# Designing a minibinder against a bacterial DUF86 protein

A loop tyrosine stands out at this site on the target, a bacterial DUF86 domain-containing protein: arginine, methionine and phenylalanine side chains from a 72-residue helical minibinder gather around it.

Target sequence: MQKDLISNQFHDIEKSRDLLQASVDKYIPYDVEHIYTPDELEYYDSLSFRFEKCVELTLNFFRSLELFLDLKQSDTMRDRLLAMQKIEIVDDIDFWKEARLLRNKVAHAYLPDEIKDIYQKIFDNSKKIFATIERIKVYLTTRVEKKEQAVKESEGTHGDEKESEEKVEKIPFKK

Starting binder: SIIIPKIIFGIIILRRSRRRYRRLRREARRAAGGGTRRERNRLSFAMRRTMRVIFNAVYNIYLQSKKLKALQ

This is the structural model for those sequences.
């Protein structure tokens, strides 16, 4: 159950990352002196929505990852980010706090100068989200490889033991 | 000079977007009484985008009007 949850959540993160990357690749800074039509603003709506989704999915994943790793369930987002920093998934906890604030600011911004600033920050912060997602992928892949190697070493060393009901945990994930 | 054409375009966009916003608001009231969650979210998102178009048009009409007065 937890193994399937982690794999499914990370798959959802990867899909969300790919969509955000597509928006970031087309990024043009918001021009406060350009009169936008509704169709022209759809790009910026997609950019902010995809950023929000990536942030939301990744933060929820950290909660699930603590459960999967049998870690203490952090009471605050700050403590959870510190836990993720200790395992080298998060390198800058202040970035993630800022990313959540940007999500809220996007929902309430209407003035062109605010919108310009918010979209610039979303563009800049998206690169750090991508880096974090790569560290998650490496972490999950490395953990699976270590468990598989430990099982092989245990089988070679303890070939005449009681049949064990516990098996090597594999983190299923899709490419 | 492009100031006056830009003000005119801003006014056109403002008027069209205000009509669109009123239509979306009526749709949202109907969806609150019987629409799906996806439909309500779509309408909320569209209303927010349309209001941003309105603010952007007002800002640019004001900015261009200031530029025009400075030339006089």
């Amino acid at each position: 159950m937890q193994k399937d949850l982690i794999s499914n959540q990370f798959h959802d993160i990867e899909k969300s990352r790919d969509l955000l990357q597509a928006s970031v690749d087309k990024y043009i800074p918001y021009d406060v002196e350009h009169i936008y039509t509704p169709d022209e603003l759809e790009y910026y709506d997609s950019l902010s929505f995809r950023f929000e989704k990536c942030v939301e999915l990744t933060l929820n994943f950290f909660r699930s990852l603590e459960l999967f790793l049998d870690l203490k369930q952090s009471d605050t987002m700050r403590d959870r980010l510190l836990a993720m920093q200790k395992i080298e998934i998060v390198d800058d906890i202040d970035f993630w706090k800022e990313a959540r604030l940007l999500r809220n600011k996007v929902a309430h911004a209407y003035l062109p100068d605010e919108i310009k600033d918010i979209y610039q920050k979303i563009f800049d912060n998206s690169k750090k989200i991508f880096a974090t997602i790569e560290r998650i992928k490496v972490y999950l892949t490395t953990r699976v490889e270590k468990k598989e190697q430990a099982v092989k070493e245990s089988e070679g060393t303890h070939g005449d033991e009681k049949e064990s009901e516990e098996k090597v945990e594999k983190i299923p994930f899709k490419k | 000079s492009i100031i006056i054409p830009k003000i005119i375009f801003g006014i056109i966009i403002l008027r069209r977007s205000r009509r669109r916003y009123r239509r979306l608001r009526r749709e949202a009231r109907r969806a609150a009484g019987g629409g799906t969650r996806r439909e309500r979210n779509r309408l909320s998102f569209a209303m927010r985008r349309t209001m941003r178009v309105i603010f952007n048009a007002v800002y640019n009409i004001y900015l261009q009007s200031k530029k025009l007065k400075a030339l006089q």

All structures and outcomes here are computed predictions about the interface, not measurements.

That tyrosine is Y110, and its binder neighbours are R48, M51, R52 and F55 on helix 2. The same helix forms a salt bridge from R49 to target D45 and follows the target loop around V32 to Y36, while binder helix 1 leans on target I35. Each mutant is made from, and compared with, the best design so far, called the template.

## G10->Y and L63->H

What do G10->Y in helix 1 and L63->H in helix 2 do together?

Prediction: The modelled interface deteriorates sharply. In the template, G10 only grazes target I35 and L63 rests against target E33. The mutant cannot be placed reliably, so its contacts are unknown and neither substitution can be singled out.

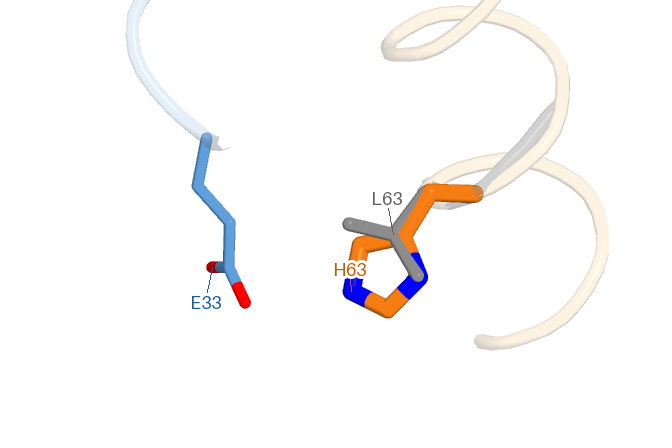
L63->H overlaid on the template's pose near target E33, with the old side chain gray, the new one orange and the target blue. Here and below, any dashes link polar atoms that lie close in one sampled model; the text goes by what most predictions agree on, which may be fewer bonds.

## N60->I

How does the binder respond to N60->I in helix 2?

Prediction: Predicted binding is far weaker. Binder N60 hydrogen-bonds to the backbone of target V32 and lies against E33 and I35. An isoleucine side chain cannot make that bond, which may explain why no dependable pose emerges.

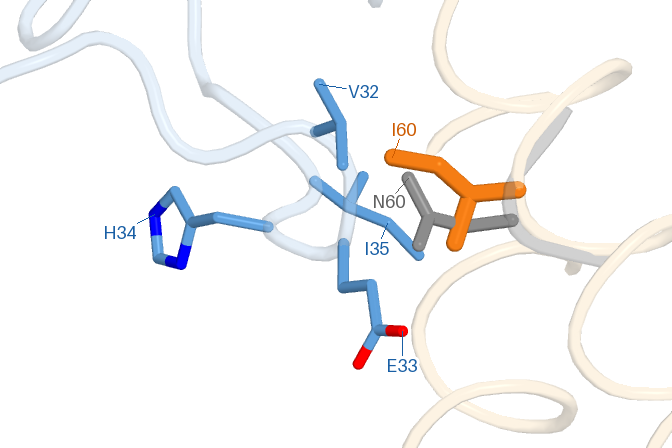
N60->I beside target V32, E33, H34 and I35.

## G10->M

What follows from G10->M alone?

Prediction: This mutant is a much poorer predicted binder. Glycine sits just within reach of target I35, and with methionine the docking becomes uncertain. There may be little room for a side chain here, which would also fit the earlier mutant containing G10->Y.

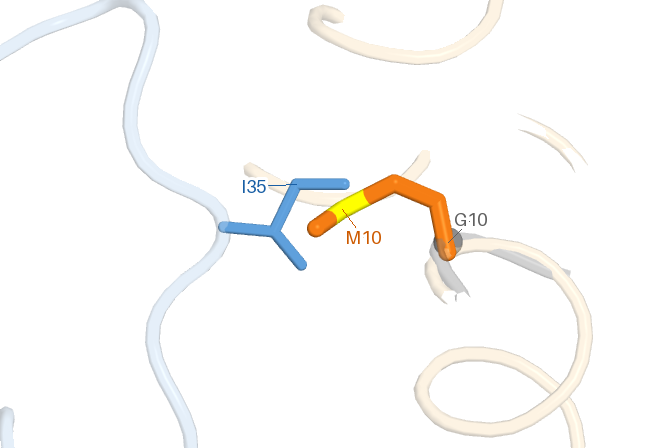
G10->M overlaid on the template's pose near target I35.

## F45->K and V53->W

How does helix 2 take F45->K with V53->W?

Prediction: The pair is predicted to be strongly deleterious. Binder F45 has no consistent partner, whereas V53 sits against target P38. The mutant has no trustworthy pose. Crowding by tryptophan is plausible, but its effect is not separated from the lysine's.

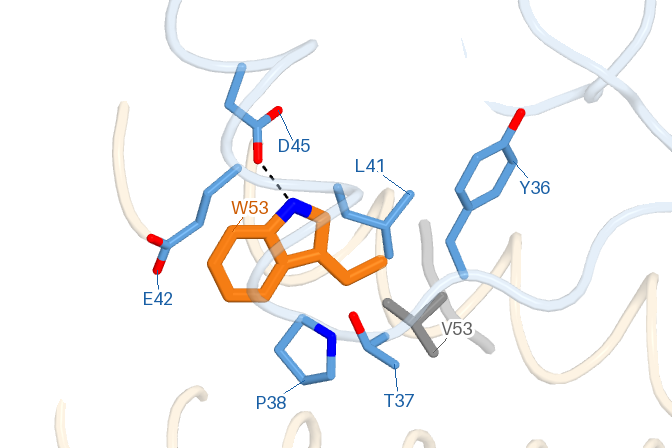
V53->W among target P38, L41, E42 and D45.

## R52->Y

What is the effect of R52->Y in helix 2?

Prediction: Predicted binding is greatly reduced. Binder R52 hydrogen-bonds to the backbone of target V106 and A109 while lying along Y110 and I115. Rigid tyrosine probably cannot reproduce arginine's flexible reach and array of donors, and the mutant finds no reliable placement.

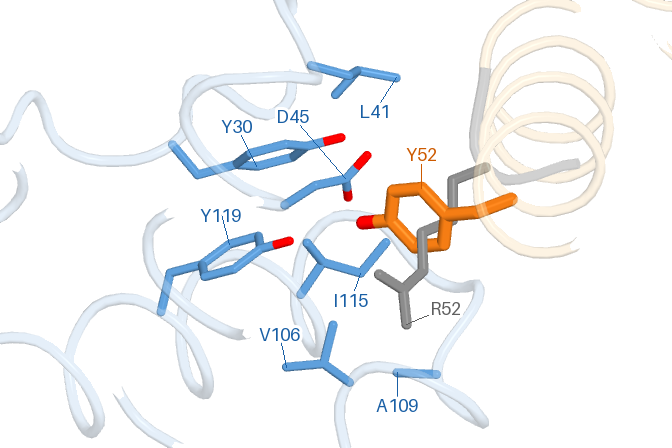
R52->Y with target residues including V106, A109, I115 and Y119.

## R48->T and F55->M

Where do R48->T and F55->M, both in helix 2, leave the design?

Prediction: They make it a far poorer predicted binder. Both original side chains touch target Y110, and the mutant's position is unresolved. Disturbed packing around the tyrosine is a possible cause, though either substitution could be responsible.

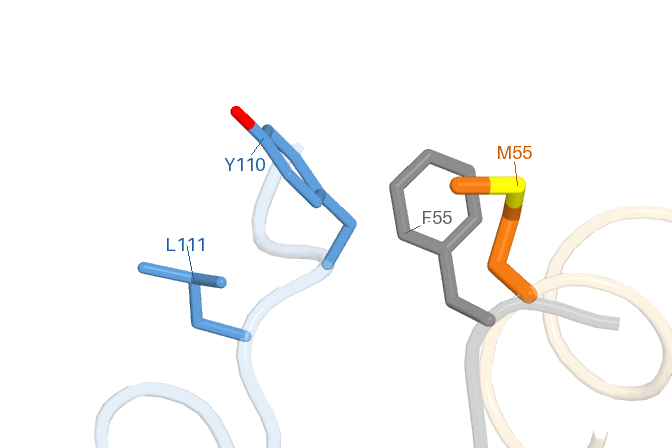
F55->M beside target Y110 and L111.

## R52->M and F55->W

What happens when R52->M accompanies F55->W?

Prediction: There is a large deterioration in the modelled interface, with no credible pose. Methionine cannot supply R52's hydrogen bonds to the target backbone, and tryptophan adds bulk where F55 meets target Y110 and L111. The result is consistent with R52->Y, but the tryptophan's share is unknown.

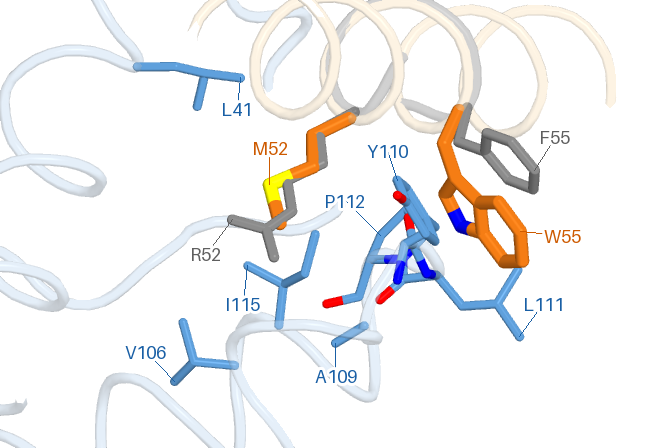
R52->M and F55->W overlaid on the template's pose near target V106, A109, Y110 and L111.

## F9->H and N56->L

How does a mutant fare with F9->H in helix 1 and N56->L in helix 2?

Prediction: Its predicted binding is much weaker. Binder F9 leans on target I35, and N56 hydrogen-bonds to the backbone of target H34 and Y36. The mutant does not dock convincingly. Leucine's lack of polar side-chain atoms is one candidate explanation, but histidine may contribute too.

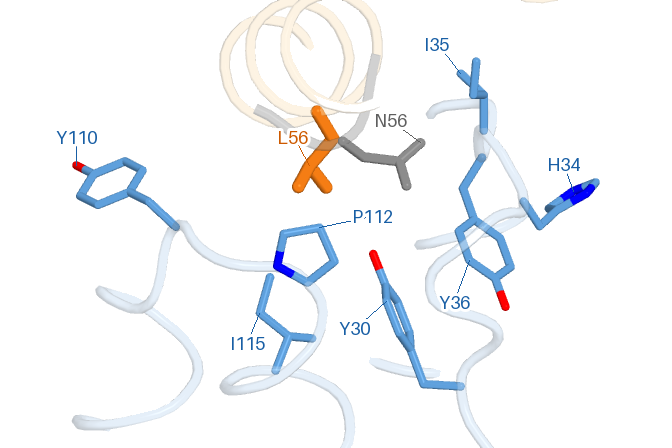
N56->L with target residues including H34, I35 and Y36.

## M51->L

What does M51->L in helix 2 do?

Prediction: The modelled interface improves, and this mutant becomes the template. Methionine and leucine both offer a nonpolar surface to target Y110, so the contacts alone do not explain the gain.

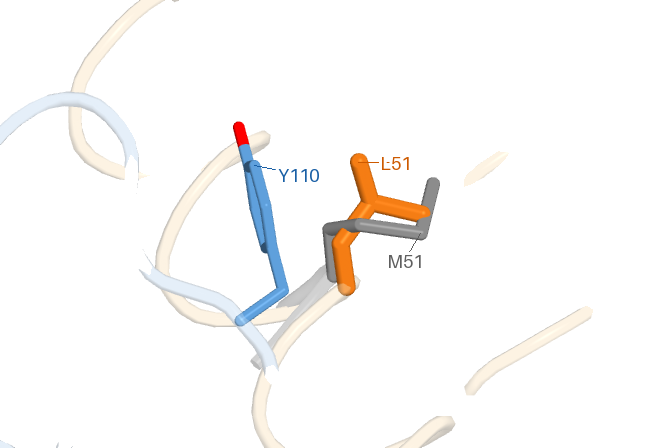
M51->L beside target Y110.

## R20->E and F55->I

What comes of combining R20->E in helix 1 with F55->I in helix 2?

Prediction: The combination is predicted to be beneficial, and both substitutions are carried forward. Binder position 20 reverses charge without engaging the target in either form. Isoleucine at 55 keeps phenylalanine's contact with target Y110, so an aromatic ring appears unnecessary there. Neither substitution can take the credit alone.

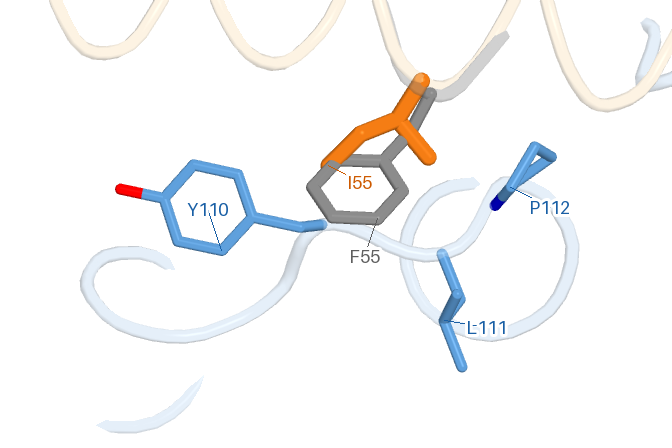
F55->I near target Y110, L111 and P112.

## I12->T

How does I12->T in helix 1 compare with the template?

Prediction: Predicted binding is essentially unchanged, and the template stays. Neither side chain makes lasting contact with the target. A hydrogen bond from binder R52 to target Y119 disappears, apparently at little cost.

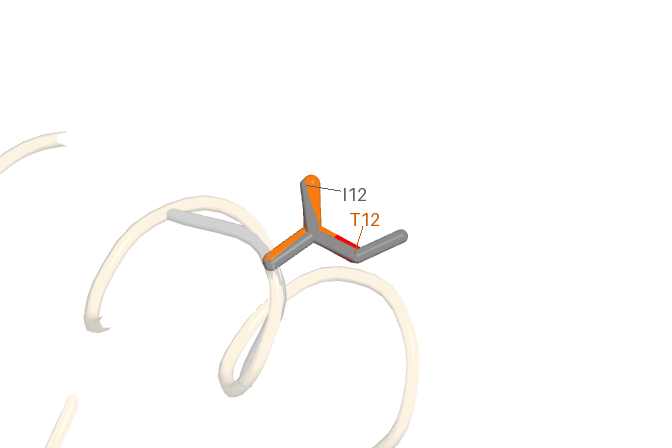
I12->T, with no target residue near enough to draw.

## Y21->L

What results from Y21->L in helix 1?

Prediction: The substitution is predicted to be neutral and is not kept. Neither tyrosine nor leucine has a regular partner on the target, which probably explains why the ring and hydroxyl can go.

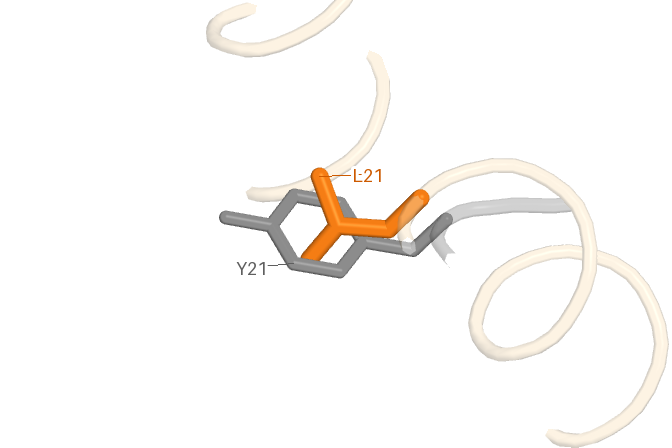
Y21->L, with no target residue within drawing range.

## I13->W

How does the interface respond to I13->W in helix 1?

Prediction: Predicted binding is reduced, so I13 stays. Isoleucine rests on target I35, whereas tryptophan meets T37 and P38 instead. Binder K6 also loses its contact with target I35, and binder V53 its contact with target L41. The large ring may gain its new neighbours by shifting the binder's seating.

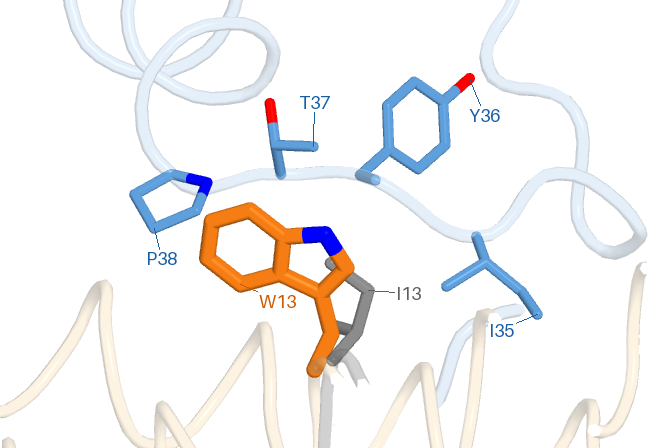
I13->W beside target I35, Y36, T37 and P38.

## N56->I

What does N56->I in helix 2 do by itself?

Prediction: It is predicted to be severely deleterious. Asparagine's amide bonds to the backbone of target H34 and Y36, and with isoleucine no reliable complex is found. This single substitution suggests that the position needs hydrogen bonding, in agreement with the mutant containing N56->L.

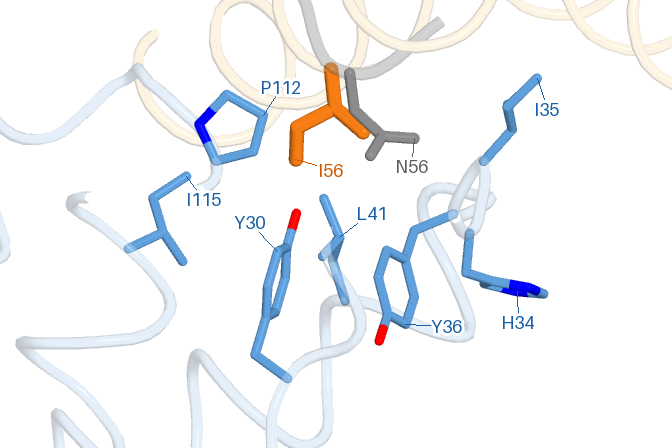
N56->I with target residues including H34, I35, Y36 and L41.

## F9->Y and F45->V

What is the outcome of F9->Y in helix 1 with F45->V in helix 2?

Prediction: The mutant is a better predicted binder and becomes the template. Tyrosine adds a hydroxyl while preserving the aromatic contact with target I35. Valine brushes target D45, where phenylalanine has no persistent contact. These small differences do not reveal which substitution helps, or why.

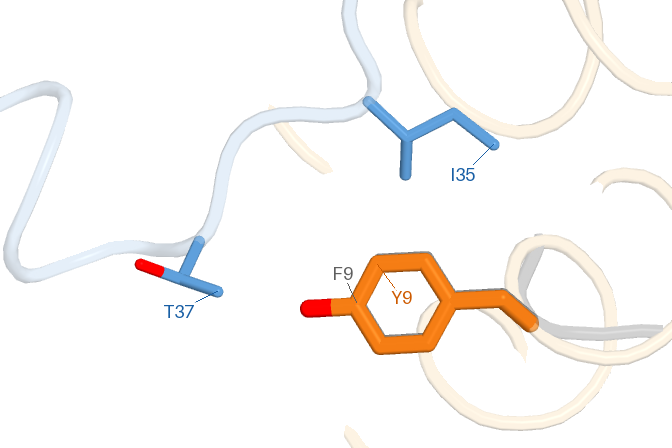
F9->Y beside target I35 and T37.

## Y21->L and L51->M

How does this template take Y21->L together with L51->M?

Prediction: The modelled interface holds about level, and neither substitution is adopted. Binder position 21 still does not engage the target, and the restored methionine lies against target Y110 as leucine does.

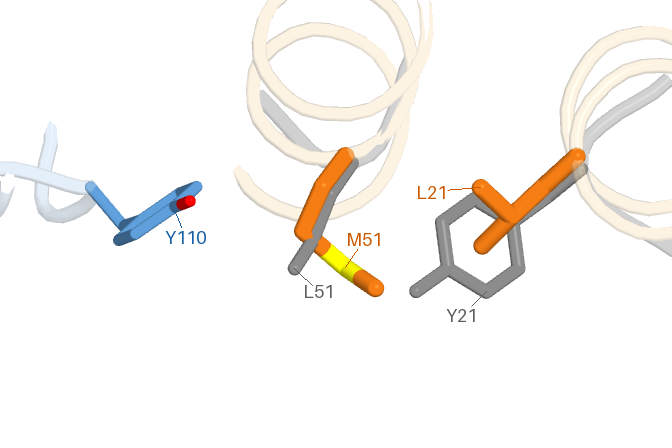
L51->M and Y21->L, with target Y110 drawn.

## Y59->W and K67->R

What do Y59->W and K67->R do toward the end of helix 2?

Prediction: Together they are predicted to be neutral, so the template stands. Binder Y59 touches target V32 and P112, while tryptophan retains only P112. Arginine preserves lysine's positive charge and its salt bridge to target E33. Similar chemistry may explain the tolerance, though opposing effects could also cancel.

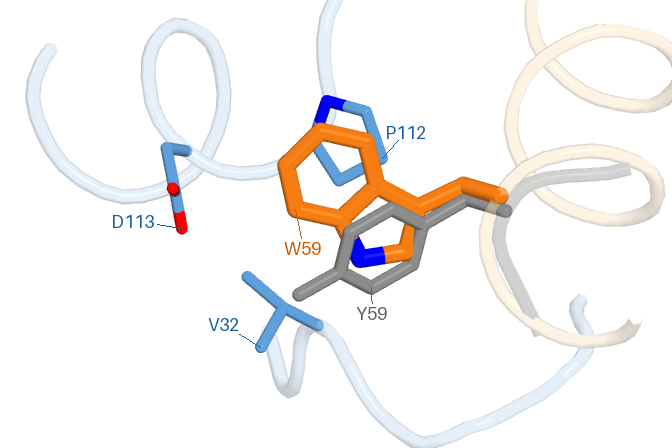
Y59->W near target V32, P112 and D113.

## L51->M

What happens with L51->M on its own?

Prediction: Predicted binding is about the same, and L51 is retained. Both residues contact target Y110. Leucine's earlier advantage does not show in this template, suggesting that it depends on the rest of the binder, perhaps on neighbouring position 55.

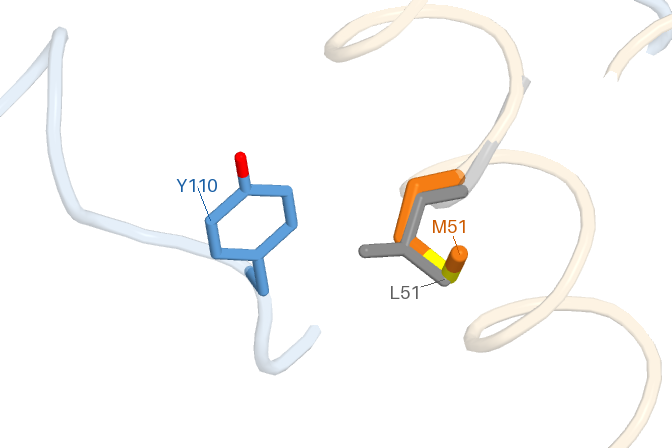
L51->M beside target Y110.

## The design with F9->Y, R20->E, F45->V, M51->L and F55->I

The best design carries these five substitutions. It is a far better predicted binder than the start, and its interface is modelled with confidence.

Final binder: SIIIPKIIYGIIILRRSRREYRRLRREARRAAGGGTRRERNRLSVAMRRTLRVIINAVYNIYLQSKKLKALQ

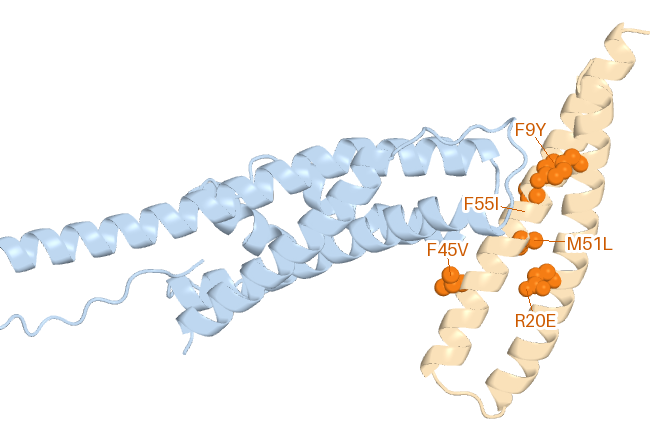
The final complex, with the target pale blue, the binder pale orange and side chains that differ from the start as orange spheres.

## What this target wants from a binder

The predictions favor polar side chains that hydrogen-bond to the target's backbone: binder R52 to V106 and A109, N56 to H34 and Y36, and N60 to V32. The single substitution tried at each greatly weakens predicted binding.

Around target Y110, the favored design places R48 alongside nonpolar residues, with leucine or methionine at 51 and isoleucine at 55. Target I35 is covered by binder K6, an aromatic residue at 9 and I13. Compact V53 fits against target P38 and L41, and aromatic Y59 against target V32 and P112. Positive charges at binder 49 and 67 pair with target D45 and E33, although no mutant tests their removal.

The predictions argue against replacing the backbone-binding residues with hydrophobic ones, and against adding bulk at binder G10, I13 and, less certainly, V53. Binder positions 12 and 21, outside the interface, accept the substitutions tried but offer no predicted gain.